# Fitting a minibinder to ribosomal protein bS6

The target is bS6, a protein of the small ribosomal subunit. Its binding site combines several strands, an adjoining loop and a helical stretch, with nonpolar side chains lying among charged ones.

Target sequence: MKYYEIVLMIHPDKSDKVKVFISNYNRFIVEKKGKVHRTEDWGRRQLAYPIKKLQKAHYILMNIELSSNYIHEVRKKIQFDNFIIRHLIMCTTKNNITPSIMMNAVKEQQQEKRLSPVTNRSLVS

The starting minibinder, 66 residues long: QKLKSIKVYYKIGGNEYNYFLMLAYRFKGELYIEIYPIEKKGLSRKEMEKLAEEIVKDLIKKLLNQ

The predicted pose of the binder on its target:
Amino acid sequence: MKYYEIVLMIHPDKSDKVKVFISNYNRFIVEKKGKVHRTEDWGRRQLAYPIKKLQKAHYILMNIELSSNYIHEVRKKIQFDNFIIRHLIMCTTKNNITPSIMMNAVKEQQQEKRLSPVTNRSLVS
Amino acid sequence: QKLKSIKVYYKIGGNEYNYFLMLAYRFKGELYIEIYPIEKKGLSRKEMEKLAEEIVKDLIKKLLNQ
């Protein structure tokens, strides 16, 4: 059994189906006697450059435990999924269940937007 | 890690099949998350780290010139 970290970039038009995507991958991994230890939804994000003519993508992080014999099957499922525009699979040495460094950046942005002068759009003091 | 003029969080990951550079940074009120698959094969860890630093430096130069 090895630990893997998977990042998926999903077509933004399928953001409303992200829960179905996660459920399908969870089931696929469990069928291979693996475990899903962490799932993070990083949200729909503006891309710094277009990918397949898209300006946005929906990011998902998954941390899984799976036999190295089956990781290629997960990779193939991802590669043949037409709604995944880019992916990342990393073997890790540790089962991480705390928020990722990237999720910390997402949380920091959310907190700063609450404190930002966005309320000045109301033009009231 | 954090760079001086623009805060960039980044992480290097992967194996001999695929090295990846993941970035998160804020620019003009938006949070960008970028994933760069490294197309060069056979890089040592030190070579990978140097390439990642070059990519981050180039990104910062582009952002500061906007």

Every structure and outcome here is a computed prediction, and none comes from a lab measurement. Each mutant is made from, and compared with, the best design so far, called the reference.

## The binder's third strand

Problem: Do E30Y and L31M undermine what the reference does well?

Solution: Yes, predicted binding falls. Binder E30 only grazes target Q109, while L31 rests against target A105, V106 and Q109. The mutant cannot be placed reliably. Flexible methionine may fit that helix less well, but either edit could be responsible.

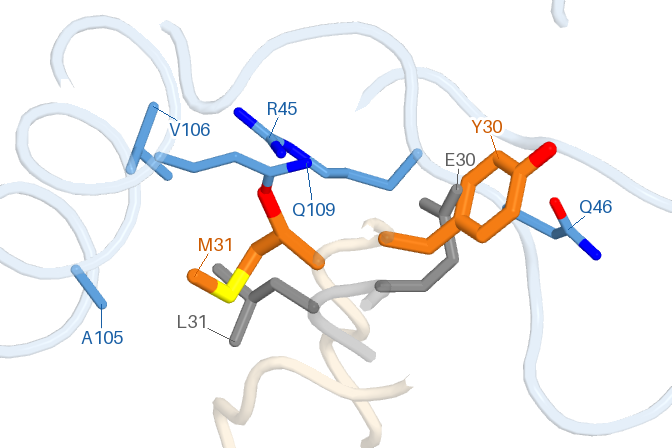
L31M and E30Y near target A105, V106 and Q109, with old side chains gray, new ones orange and target residues blue. Each close-up shows one of several predicted models, with close polar atoms joined by dashes; only those that persist from model to model count as bonds in the text.

Problem: What is the expected outcome of L31Y with Y32F?

Solution: Probably diminished binding, with no dependable pose. A bulky ring replaces the leucine facing the target helix, while binder Y32, which lies against target Q46, L47 and A48, loses its hydroxyl. The two effects cannot be separated.

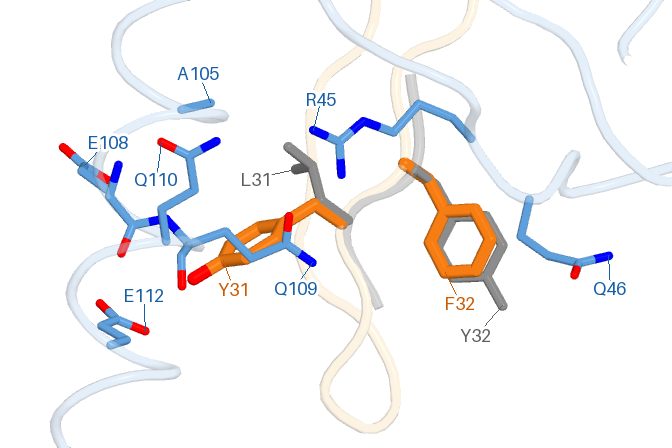
L31Y and Y32F, laid onto the reference pose, near target R45, Q46, A105 and Q109.

Problem: Does L31D outperform the reference?

Solution: No, it is predicted to underperform, and its placement is uncertain. Aspartate is short, charged and costly to bury, so it probably cannot replace leucine against nonpolar target A105 and V106.

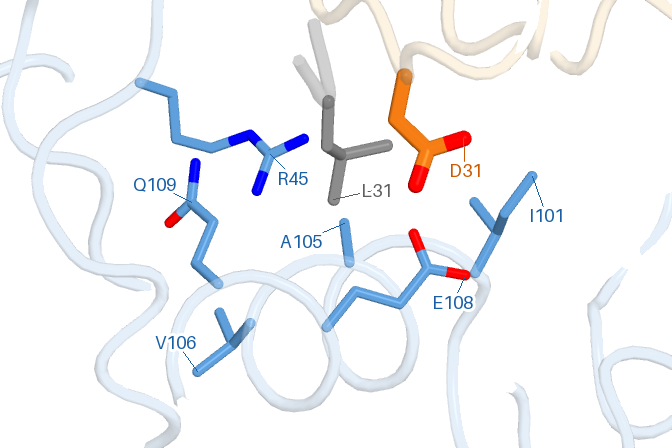
L31D near target R45, A105, V106 and Q109.

Problem: Is Y32Q deleterious to binding?

Solution: Yes, in the prediction, which finds no convincing arrangement. Glutamine can still form hydrogen bonds, but it lacks the broad ring that seems to suit target Q46, L47 and A48.

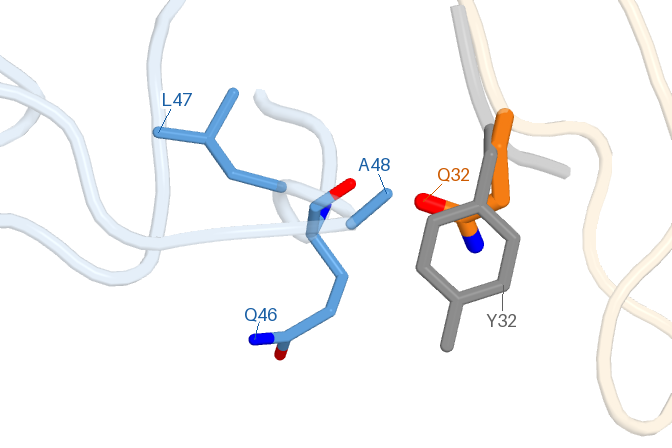
Y32Q, laid onto the reference pose, beside target Q46, L47 and A48.

Problem: Is the mutant with L31F and I35V a stronger or weaker binder?

Solution: Weaker, as modelled, and without a settled pose. Binder I35 touches target V7 and M9 and makes a backbone hydrogen bond to R86. Valine may reach less far, or phenylalanine at position 31 may crowd the target helix.

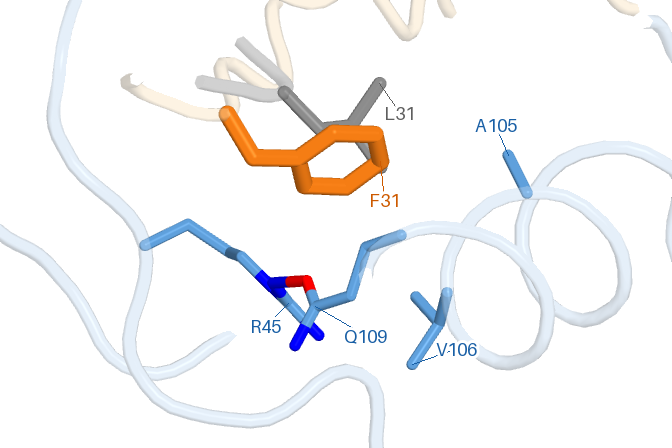
L31F near target R45, A105, V106 and Q109.

## Across the binder's strands

Problem: Do K11L and A24T undermine the reference?

Solution: Yes, expected binding drops and the docking becomes doubtful. Leucine cannot keep binder K11's salt bridge to target E5, and threonine adds a polar branch where A24 meets target M102. Either could contribute.

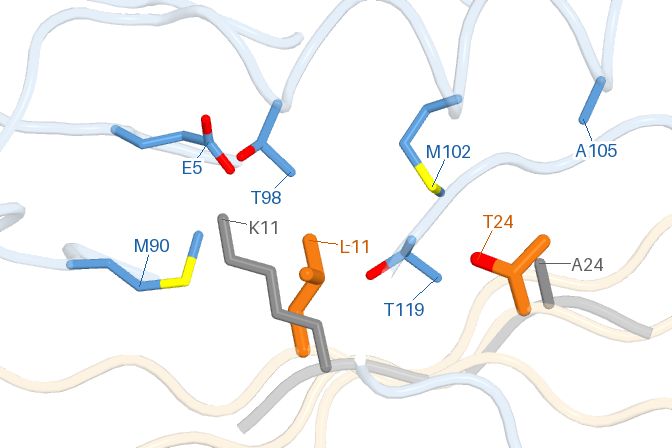
K11L and A24T near target E5, M90, M102 and A105.

Problem: What should we expect from L23F with P37I?

Solution: Probably poorer binding. Binder L23 only brushes target M102, and P37 leans on target R86. The edits add bulk and remove proline's backbone restraint, but with no trustworthy pose, the contacts leave the cause open.

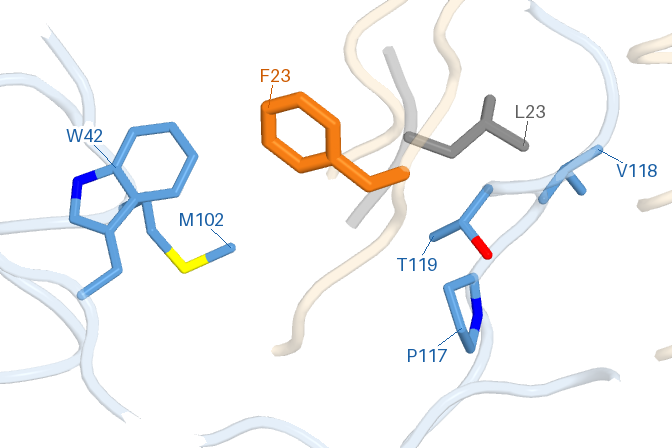
L23F near target W42 and M102.

Problem: Does F20L bind better than the reference?

Solution: No, it is computed to do worse, and no clear binding mode emerges. Binder F20 sits against target L88. Leucine is also nonpolar, so the ring's size or flat shape probably matters.

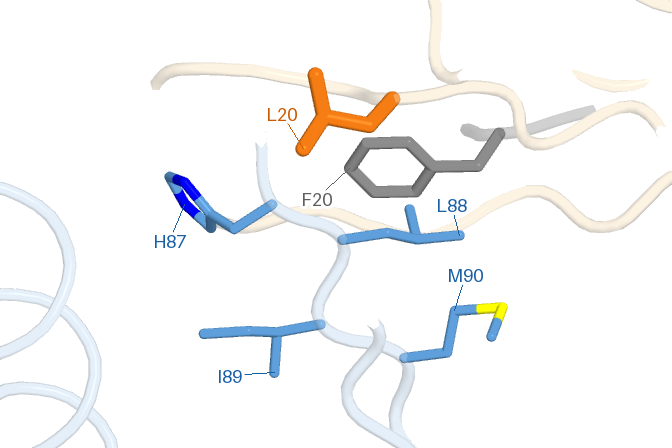
F20L near target L88, I89 and M90.

Problem: Is G14H harmful to binding?

Solution: No, it brings a large predicted gain and becomes the reference. Binder G14 hardly reaches target M90, whereas H14 lies against target C91 and forms a backbone-to-backbone hydrogen bond with it. Glycine has the same backbone groups, so histidine may help by favoring an extended strand as well as adding surface.

Elsewhere, binder Y9 gains target N104, and binder K11 reaches M102 but also nears the like-charged R38. Binder M22 loses target V7.

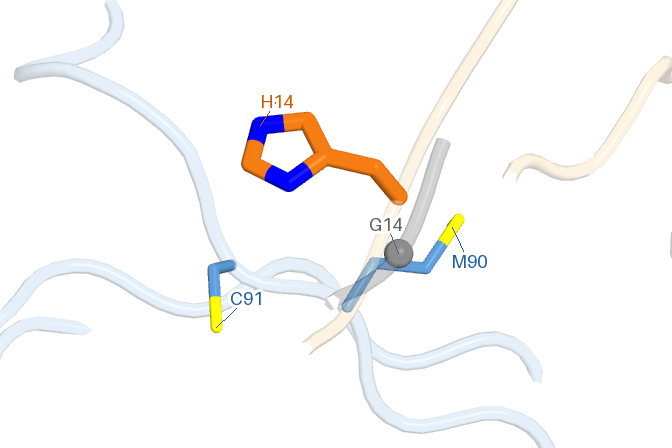
G14H beside target M90 and C91.

Problem: Do Y10W and I35Y make a stronger or weaker binder?

Solution: Weaker, by prediction. Binder position 10 stays marginal. I35 touches target L88 in this reference, and Y35 adds M9 and R86, hydrogen bonding to the latter. However, binder K11 and M22 both lose target M102, which may outweigh the local gain and K11's move away from target R38.

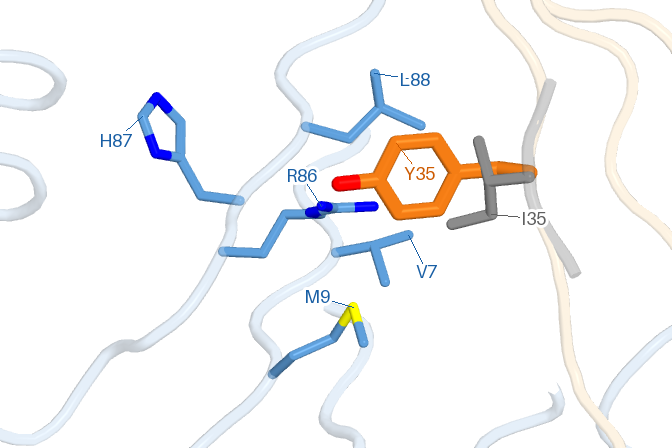
I35Y near target M9, R86 and L88.

Problem: Do P37K and E47Q undercut the reference?

Solution: No, they improve predicted binding, and both are carried forward. Neither binder position contacts the target consistently, before or after. Binder I35 regains its backbone hydrogen bond to target R86, while K11 loses target M102 and H14 loses its packing against C91. These mixed, indirect changes do not explain the gain.

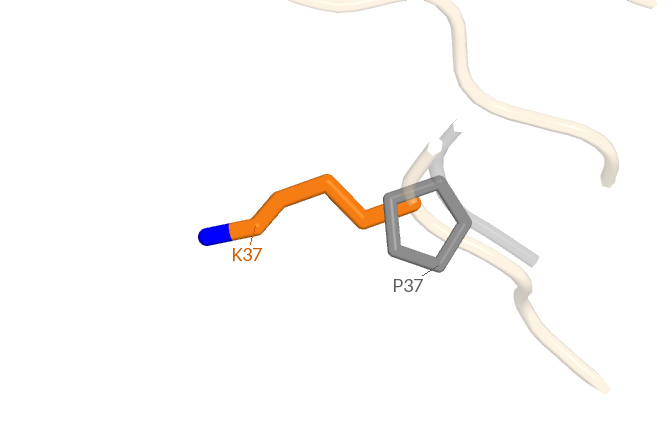
P37K, with no target residue close enough to be drawn.

## Where the target's helix meets its strands

Problem: What is the likely outcome of Y9M with M22Y?

Solution: Greatly diminished binding is predicted. Binder Y9 lies along target I101, N104, A105 and E108, hydrogen bonding to E108, whereas methionine keeps only A105. The salt bridge from binder K7 to E108 also goes, as does L31's contact with target R45.

Binder Y22 extends beyond target M90 to V7, W42 and M102 and hydrogen bonds to E5. The losses along the helix may outweigh such gains, though neither edit is tested alone.

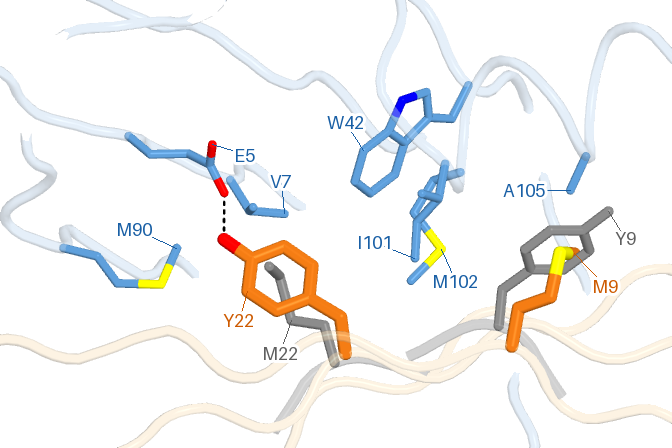
M22Y and Y9M near target E5, W42, M90, M102 and A105.

Problem: Does the mutant with A24R and R26M outperform the reference?

Solution: No, modelled binding is far worse, with no reliable placement. Binder R26 forms salt bridges with target E108 and E112, which methionine cannot do. A24R also puts a long, charged side chain near nonpolar target M102 and A105. Both are plausible costs.

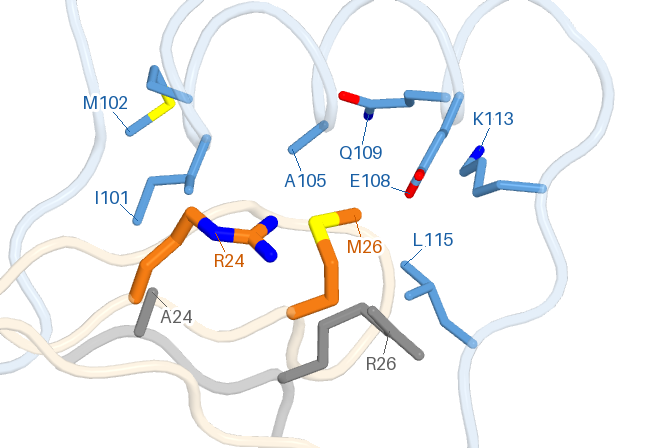
R26M and A24R near target M102, A105, E108 and Q109.

Problem: Are K11Y and M22I deleterious?

Solution: No, the pair is predicted to be advantageous and joins the reference. Binder K11 has a salt bridge to target E5 but sits near positive R38. Y11 hydrogen bonds to E5 without that repulsion and rests against target I101 and M102. Binder I22 keeps target M90 and adds W42, L88 and M102.

Binder R26 and G29 also gain hydrogen bonds to target Q109, while I35 loses its bond to R86. Fuller coverage of the nonpolar surface is a likely explanation, with the credit belonging to the pair.

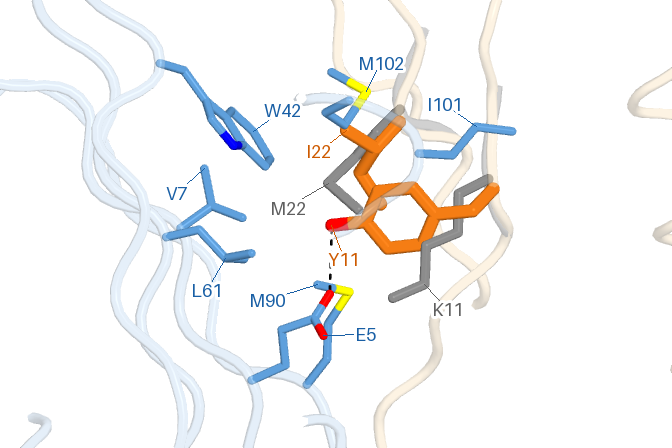
K11Y and M22I near target E5, W42, M90, I101 and M102.

Problem: Is the mutant with Y11R and L31D stronger or weaker?

Solution: Much weaker, as computed. Binder R11 forms a salt bridge with target E5 and retains I101 and M102. Binder D31 hydrogen bonds to target Q109 and, backbone to backbone, to Q46, but gives up A105 and V106. The pose shifts, separating binder I22 from L88 and R26 from Q109. The new polar bonds apparently fail to repay these losses.

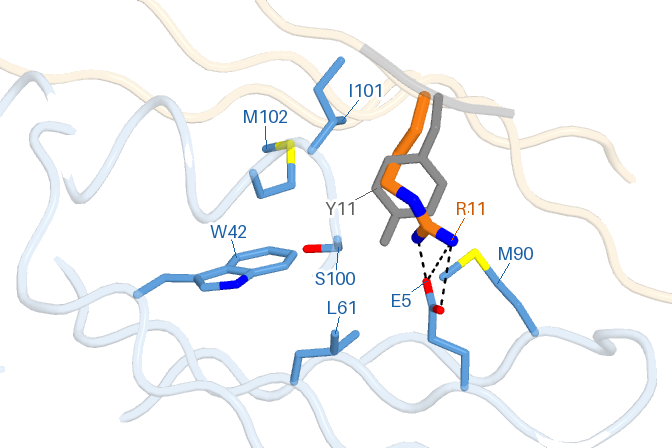
Y11R near target E5, I101 and M102.

Problem: Do F20L and L31E undermine the reference?

Solution: Yes, predicted binding falls sharply and the pose is unresolved. Binder F20 covers target L88 and M90, while L31 meets target R45, A105, V106 and Q109. Removing the ring and charging position 31 echo earlier unfavorable single edits, so both probably contribute.

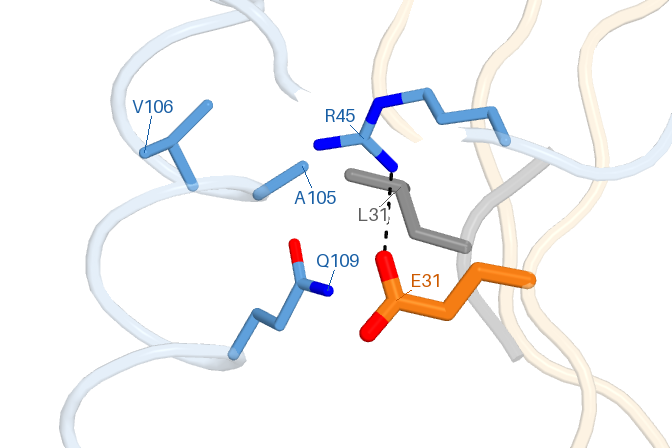
L31E near target R45, A105, V106 and Q109.

Problem: What is the expected outcome of E30S?

Solution: Probably unchanged binding, so the reference stays. Binder E30 skims target Q46 and Q109, and serine skims only Q109. The charge seems to matter little at this peripheral position.

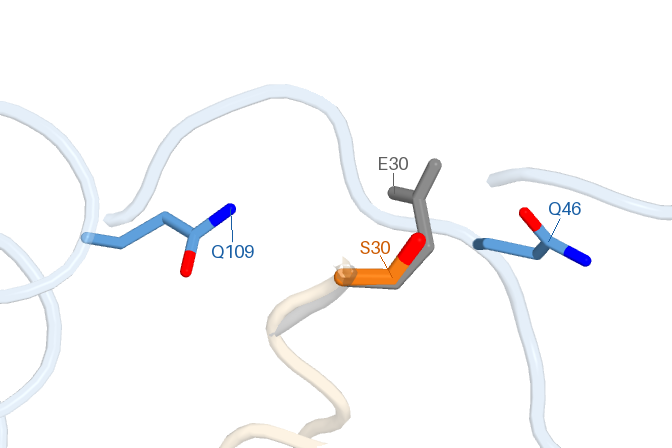
E30S near target Q46 and Q109.

## The whole interface

The best design carries K11Y, G14H, M22I, P37K and E47Q. It is predicted to bind far better than the start, with a confidently modelled interface.

Final sequence: QKLKSIKVYYYIGHNEYNYFLILAYRFKGELYIEIYKIEKKGLSRKQMEKLAEEIVKDLIKKLLNQ

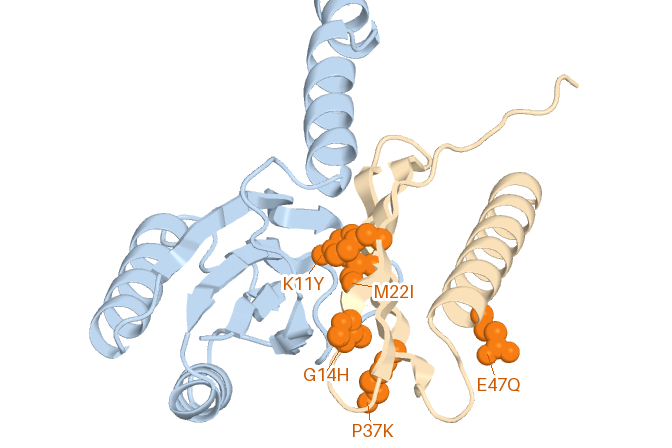
The final complex, with the target pale blue, the binder pale orange and side chains that differ from the start as orange spheres.

Along the target's strands, the predictions favor histidine at binder position 14, its backbone paired with target C91. This is the only gain traced to a single edit. They also favor aromatic F20 against target L88 and M90, and Y32 against the stretch from target Q46 to A48. Between strands and helix, they prefer neutral, aromatic Y11 together with branched, nonpolar I22, which meet at target M102 while Y11 bonds to E5.

Along the target helix, the favored design keeps L31 against A105 and V106, a small A24 beside M102, Y9 bonded to E108, and positive K7 and R26 opposite E108 and E112. Binder I33 and I35 add nonpolar contact with target W42 and L88, respectively. Of these positions, only 31 is tested alone, and 7 and 33 are never edited.

The predictions argue against an acidic residue at binder position 31, against removing the rings at 20 and 32, and against edits that gain new contacts at the expense of existing packing on the target helix.